Mutating a minibinder against coenzyme F420:L-glutamate ligase

An arginine on a target loop stood out at this site, with aromatic, aliphatic and acidic binder side chains all gathered around it. The target was coenzyme F420:L-glutamate ligase from Clostridia, and the binder was a 64-residue miniprotein. All structures, and all verdicts on whether a mutation helped, hurt or made no difference, were computed rather than measured.

Target sequence: MNVYEAATKRRTVRKFKQDRIQADILKKFVDAARLSPQGANLQALKYIIVTEKTLTDIIFTATSWAGYIRPTHNPQENERPVAYIVPLVDSEIKNTNYDNDAGAAIQTILLTAYEEGIASCWLGAINKEIIKNTLEIPDKYIIHSLIALGYPAESPEVVKVGEDGSIKYYKDESGVLHVPKRCLDDVLIMVK

Starting binder: GEVYEFKSEEERLETLEWVKRALPIFLENGVVTEEEAEEKLQKALDGGDYEEVLDKVAEMELGD

Computed backbone of the complex, before any changes:
Amino acid sequence: MNVYEAATKRRTVRKFKQDRIQADILKKFVDAARLSPQGANLQALKYIIVTEKTLTDIIFTATSWAGYIRPTHNPQENERPVAYIVPLVDSEIKNTNYDNDAGAAIQTILLTAYEEGIASCWLGAINKEIIKNTLEIPDKYIIHSLIALGYPAESPEVVKVGEDGSIKYYKDESGVLHVPKRCLDDVLIMVK
Amino acid sequence: GEVYEFKSEEERLETLEWVKRALPIFLENGVVTEEEAEEKLQKALDGGDYEEVLDKVAEMELGD
């Protein structure tokens, strides 16, 4: 799989198979993320990999999912993520303007996971206090977000943004998630 | 918008549990006050009006 294929085919997945992911595979994703572009090369991001079932069960209670789907599209017990990566900001290195850094690093994780056949969801609607206490994260680290991982149990599809202009993802009558994306001509203003 | 009709009481109760889970997340992230969280919970309990809660969850999502 080349980079263009991964970048265009990867979708957020919110339902996962329960097969375990080997820790060495997850370490590969963090190894790729640490080499992503970082502002002033400060490399303030740190990571925790979580695979132990008791910990993943607790972390799941800290998550909220799929806000456009009615009634919900939250994973059932047999569809939950089997692993998490927790991107942290080391506040002793950088304490502001780290969202560009996180975006570059985390997208690198999502792409390298996709290459391995592992699906992901990048979660912002999370209870950081539960995560901090569960993982005993030292105060100097800022929890940026949460990456849920597992082998996919669904296959969301890209669709064009329709005439109504809505970008809200939805389920079709078969239960397949459709994700509206703006056409190339809509986002490419010009070639000079 | 159109109000979603629940297929069963089990589906309704499961949906309410997800709504209840989201409200502490909003409070922690400073996106609602305690009064706003109580109001949103009461709307969901009284008439199944949970649209604002789910819209807020979507606003906090980081990507596809």

That arginine was the target's Arg70. Each round below was made on, and compared with, the best design so far, called the parent.

Round 1. Ile25Ser changed a residue in the binder's first helix that lay against target Ala125, Ile126 and Asn127. The mutant ranked worse and was dropped. It could not be placed reliably on the target, but a small polar serine probably failed to cover the surface that isoleucine had buried.

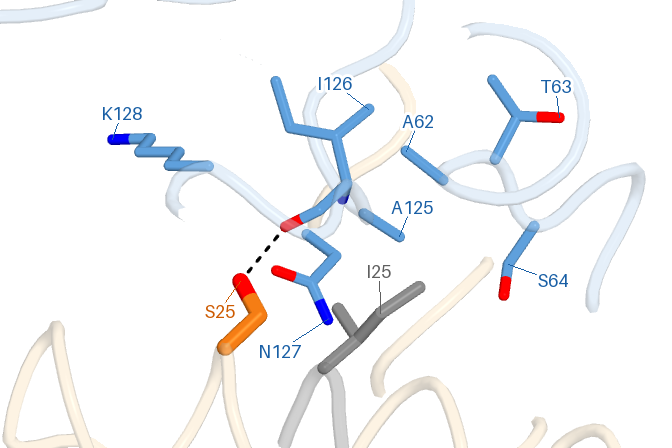
Ile25Ser near target Ala62 to Ser64 and Ala125 to Lys128, with the old side chain gray, the new one orange and target residues blue, as in all close-ups. Here and below, any dashes link polar atoms that lie close in one sampled model; only those that persist from model to model count as bonds in the text.

Round 2. Glu28His altered a first-helix glutamate that touched target Asn127 and Lys128, hydrogen-bonded to the backbone of Lys128 and Glu129, and sat near Glu129's like charge. The ranking was about the same, so the parent stayed. Histidine touched and hydrogen-bonded to Glu129, and binder Asn29 gained a bond to the backbone of target Ile126. Relief from repulsion may have offset the lost contacts.

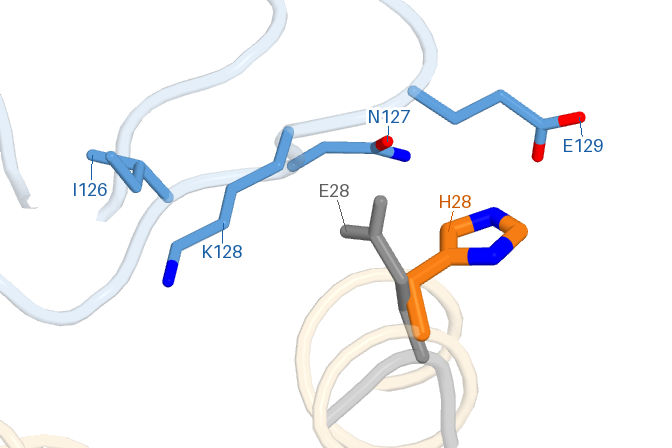
Glu28His beside target Ile126, Asn127, Lys128 and Glu129.

Round 3. Ile25Leu was paired with Leu62Ala. The isoleucine had rested on target Ala125 to Asn127, and the leucine, in the binder's C-terminal loop, on target Trp122 and Gly124. The double mutant was a poorer predicted binder and was set aside. With no dependable pose, the cost could have come from altered branching at 25, lost bulk at 62, or both.

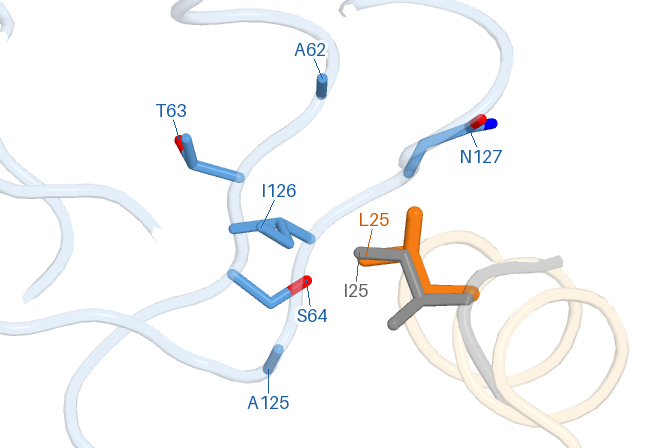
Ile25Leu with target Ala62 to Ser64 and Ala125 to Asn127.

Round 4. Glu28Arg reversed the charge of the glutamate lying along target Asn127, Lys128 and Glu129. It was predicted to bind worse, and the parent was retained. No trustworthy pose emerged. Although arginine could in principle pair with Glu129, its length or its charge may have been unwelcome beside Lys128.

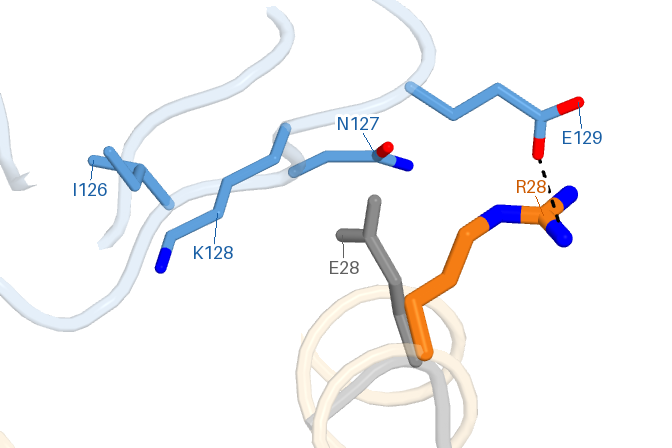
Glu28Arg next to target Ile126 through Glu129.

Round 5. Asn29Asp put a charge on a first-helix residue that only grazed target Ile126 and Lys128. The modelled interface deteriorated, so asparagine stayed. The mutant's placement was uncertain. One possibility is that aspartate, lacking an amide donor, could not make the bond to the Ile126 backbone seen in round 2.

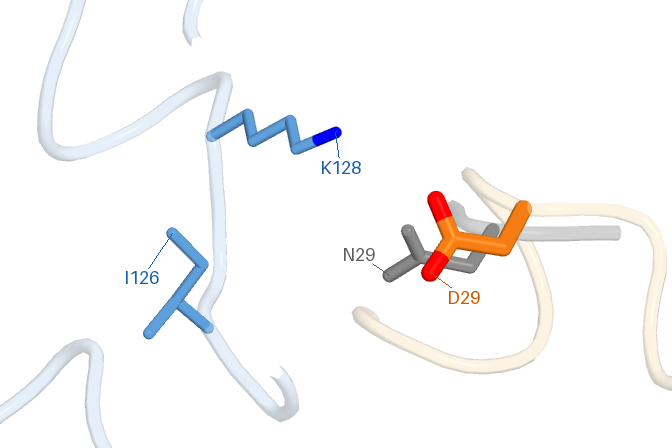
Asn29Asp with target Ile126 and Lys128.

Round 6. Ala58Tyr enlarged a residue in the binder's third helix that sat against target Gly67 and Tyr68. This ranked worse and was discarded. The model gave no firm pose, but a phenol ring probably did not fit where the helix ran so close to the target loop.

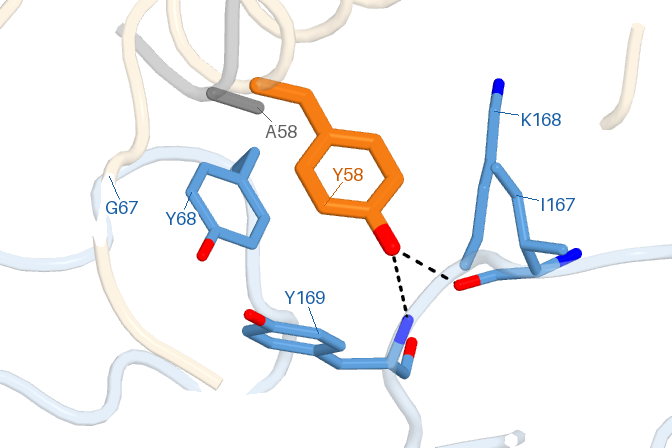
Ala58Tyr among target Gly67, Tyr68, Ile167, Lys168 and Tyr169.

Round 7. Glu51Arg replaced a third-helix glutamate that leaned on target Arg70 and formed a salt bridge with it. The result was a far poorer predicted binder and was not kept. Its contacts could not be assigned with confidence. Most likely, an attraction had become a repulsion between two arginines.

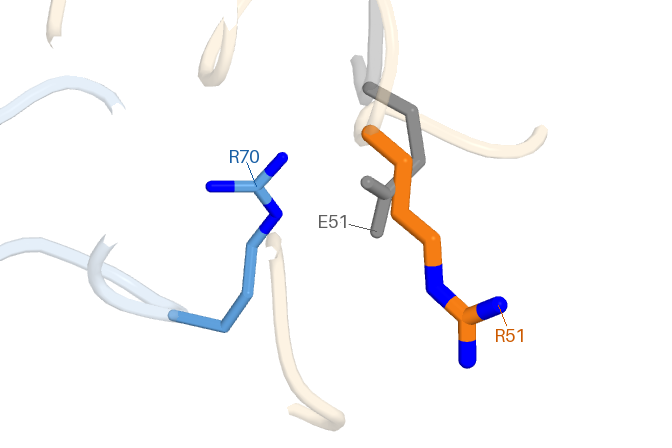
Glu51Arg, laid onto the parent's pose, beside target Arg70.

Round 8. Gly63His added a side chain in the binder's C-terminal loop, where glycine had just brushed target Thr12 and Trp122. The mutant was predicted to bind worse, and glycine remained. No reliable pose was available to explain this, though the loop may have needed glycine's small size or backbone freedom.

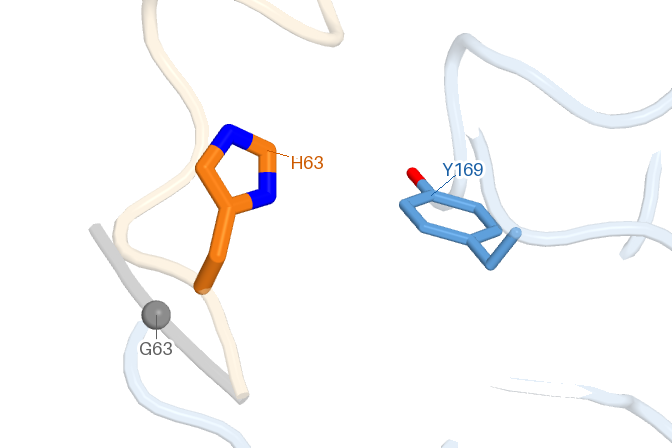
Gly63His with target Tyr169.

Round 9. Glu28Asn put a shorter, neutral amide in place of the glutamate that touched target Asn127 and Lys128 close to Glu129. The modelled interface improved, and this became the parent. Asparagine kept the packing and the bonds to the Lys128 and Glu129 backbone. Binder Ile25 also reached target Thr63 and Ser64, and binder Asn29 bonded to the target's Ile126 backbone. Unlike histidine, asparagine removed the like charge while preserving the original contacts, which plausibly explains the gain.

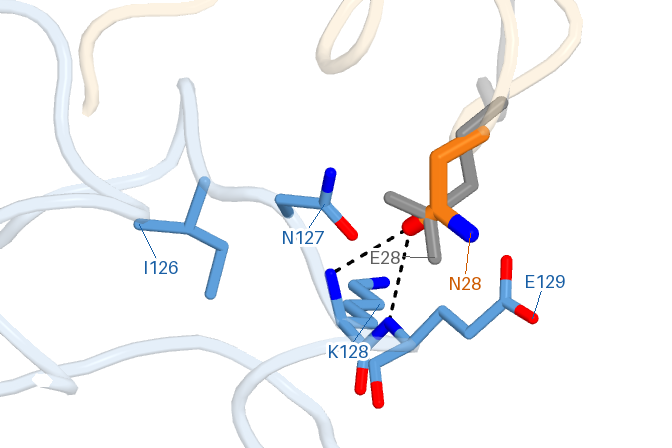
Glu28Asn alongside target Ile126 through Glu129.

Round 10. Glu51Arg was made on the new parent, where the glutamate still lay against target Arg70 in a salt bridge. Again it ranked far worse and was dropped. There was no credible pose, and the repeat supported the idea that a positive charge was poorly suited to facing Arg70.

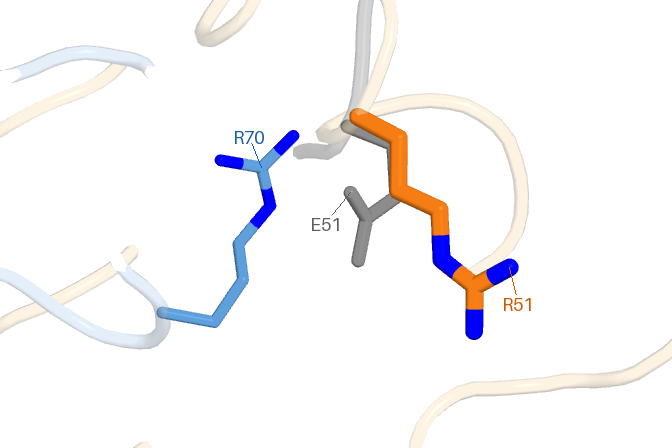
Glu51Arg with target Arg70.

Round 11. Pro24Asp changed a first-helix proline in marginal contact with target Asn127. The mutant was a better predicted binder and was carried forward. Aspartate hydrogen-bonded to Asn127, and binder Asn28 traded its bond to the target's Glu129 backbone for bonds to the Asn127 and Glu129 side chains. Binder Trp18 gained a bond to the backbone of target Trp65 but left Phe60, and binder Phe6 left target Pro71. The added polar contacts may have helped, as may removing a proline from a helix.

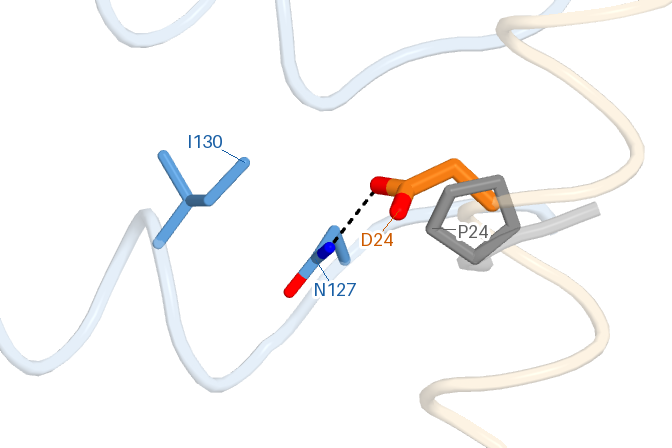
Pro24Asp near target Asn127 and Ile130.

Round 12. Glu11Leu and Ile25Ala came together in the first helix. Glu11 had touched target Pro71, while Ile25 now spanned target Ala62 to Ser64 and Ala125 to Asn127. The modelled interface deteriorated sharply, and neither was kept. Leucine still touched Pro71, but alanine reached only Ile126, and the bonds newly gained by binder Trp18 and Asn28 disappeared. Lost packing at 25 seemed the likelier cause, in line with round 1, though the mutations were not separated.

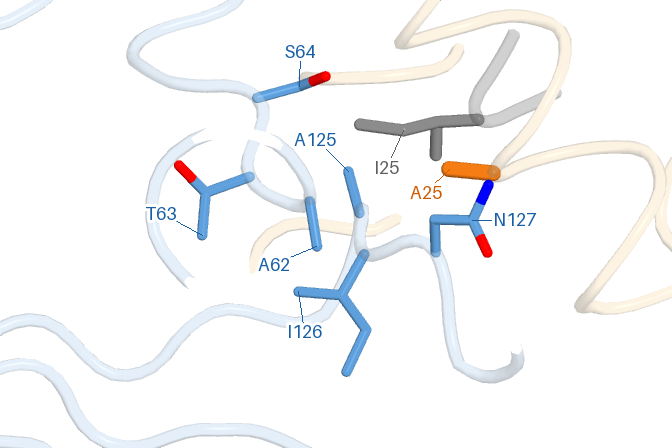
Ile25Ala with target Ala62 to Ser64 and Ala125 to Asn127.

Round 13. Asp64Phe replaced the binder's last residue, which formed salt bridges with target Arg10, Arg11 and Lys181 and hydrogen bonds with Thr12. It ranked worse, leaving the parent in place. Phenylalanine kept a bond from its backbone to Thr12 and settled against target Tyr68 and Tyr169. Aromatic packing apparently did not repay the loss of charge pairing in this basic patch.

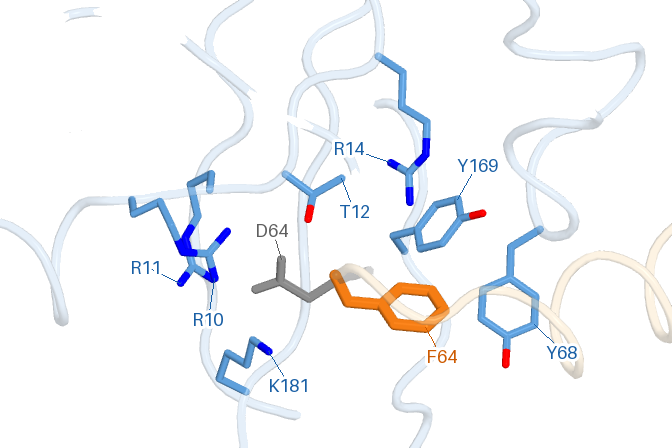
Asp64Phe among target Arg10, Arg11, Thr12, Arg14, Tyr68, Tyr169 and Lys181.

Round 14. Glu51Asp shortened the acid paired with target Arg70. It was predicted to bind about as well as the parent, which was retained. Aspartate made the same salt bridge, suggesting that charge mattered more than reach here.

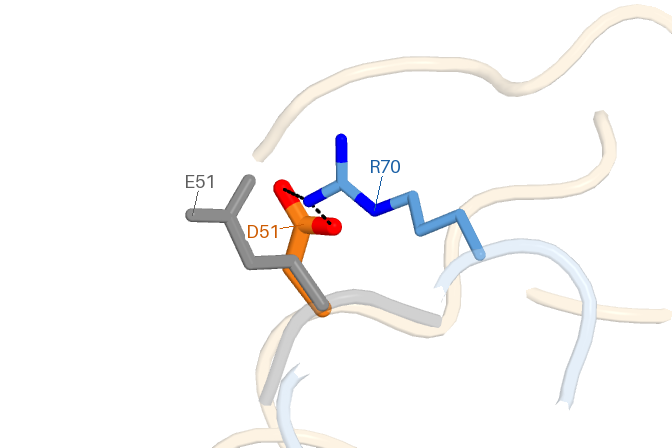
Glu51Asp beside target Arg70.

Round 15. Leu54Gly was combined with Leu62Tyr. Leu54, in the third helix, had contacted target Gly67 and Arg70, and Leu62 had rested on target Trp122 and Gly124. The pair ranked better and became the parent. Gly54 made little contact, while Tyr62 lay against Trp122 and bonded to it backbone to backbone. Binder Tyr50 met Arg70, binder Trp18 met Gly67, and binder Arg21 bonded to the target's Phe60 backbone. Meanwhile binder Glu51 lost its salt bridge, and binder Glu61 lost its bond to Gly67 and its packing against target Tyr169. The binder may have reseated more favorably, but neither mutation could be credited alone.

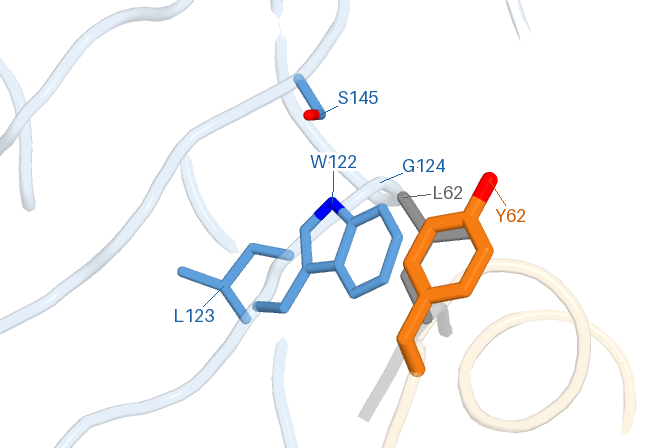
Leu62Tyr with target Trp122, Leu123, Gly124 and Ser145.

Round 16. Glu61Trp and Tyr62Ile changed neighbors in the C-terminal loop. Glu61 had paired with target Arg14, touched Cys121, and bonded to Tyr169 and the Ala66 backbone, while Tyr62 had held target Trp122. This was a poorer predicted binder and was discarded. Isoleucine preserved the Trp122 contacts. Tryptophan spread over target Thr12, Arg14, Ser64, Trp65, Cys121 and Leu123 and bonded to the Ser64 backbone, but binder Val57 and Ala58 lost contact with target Trp65 and Gly67, respectively. Swapping the acid for bulk may have been the cost, though a contribution from position 62 could not be excluded.

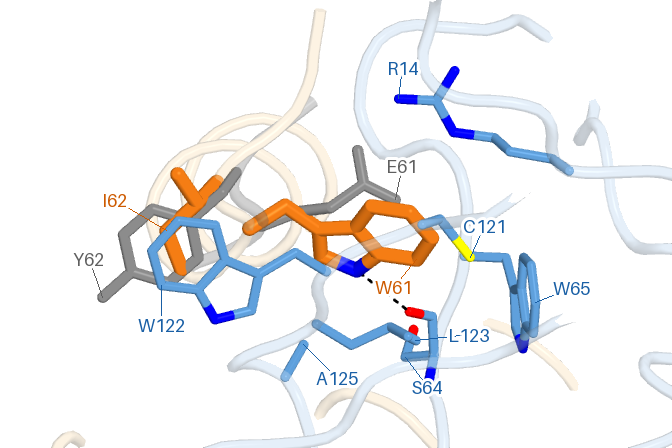
Glu61Trp and Tyr62Ile near target Arg14, Ser64, Trp65, Cys121 to Leu123 and Ala125.

Round 17. Glu61Lys reversed the charge of that same partner of target Arg14. The mutant was predicted to bind far worse, so glutamate stayed. Lysine touched target Leu123, made none of the old polar contacts and brought a positive charge close to Arg14. That repulsion was the probable cause.

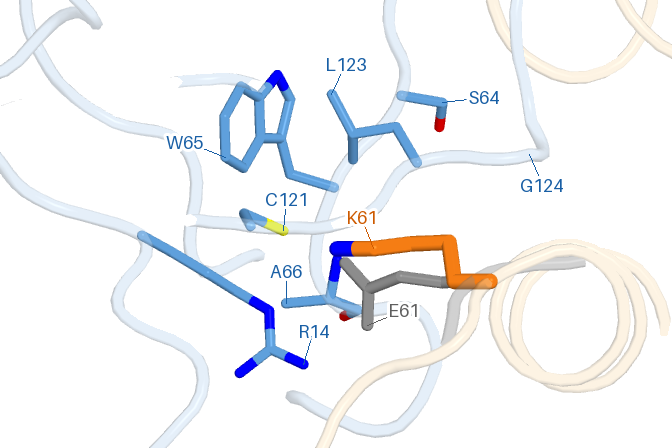
Glu61Lys among target Arg14, Ser64 to Ala66, Cys121, Leu123 and Gly124.

Round 18. Glu61Asp shortened the side chain that reached target Arg14, Ala66, Cys121 and Tyr169. The ranking hardly moved, and the parent stood. Aspartate instead touched target Leu123 and bonded to the backbone of Gly124 and Ala125, while binder Met60 lost its backbone bonds to those two residues. The Arg14 salt bridge therefore seemed dispensable when an acid found other polar partners.

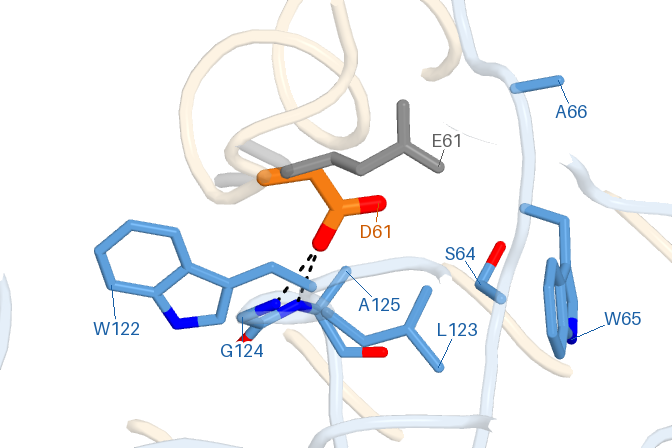
Glu61Asp with target Ser64 to Ala66 and Trp122 to Ala125.

The best design overall came from round 15 and carried Pro24Asp, Glu28Asn, Leu54Gly and Leu62Tyr. It ranked far better than the start, and its interface was predicted with confidence.

Final binder: GEVYEFKSEEERLETLEWVKRALDIFLNNGVVTEEEAEEKLQKALDGGDYEEVGDKVAEMEYGD

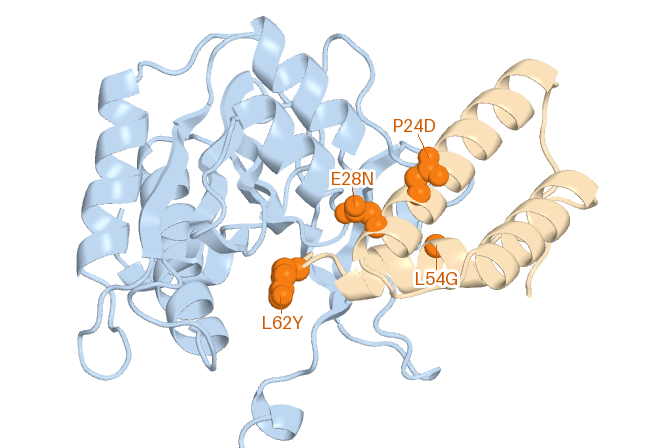
The whole final complex, with the target pale blue, the binder pale orange and side chains that differ from the start as orange spheres.

So what did this target want? Along the binder's first helix, the predictions favored isoleucine at 25, bridging the target loops around Ser64 and Ile126. They also favored aspartate over proline at 24, although its bond to target Asn127 was absent from the final model, and neutral amides at 28 and 29 that could bond to the target backbone. Binder Trp18, Arg21, Tyr50, Val57 and Met60 also formed part of the final interface but were never varied.

In the third helix and C-terminal loop, the predictions favored small residues at 58 and 63, glycine at 54 together with tyrosine at 62 against target Trp122, and acids at 51, 61 and 64 near the target's arginines. Either acid served at 51 and 61. The mutations to avoid were those that shrank 25, charged 29, crowded 58 or 63, put arginine at 28 or traded the terminal acid for an aromatic ring, and especially those that set a positive charge opposite target Arg70 or Arg14.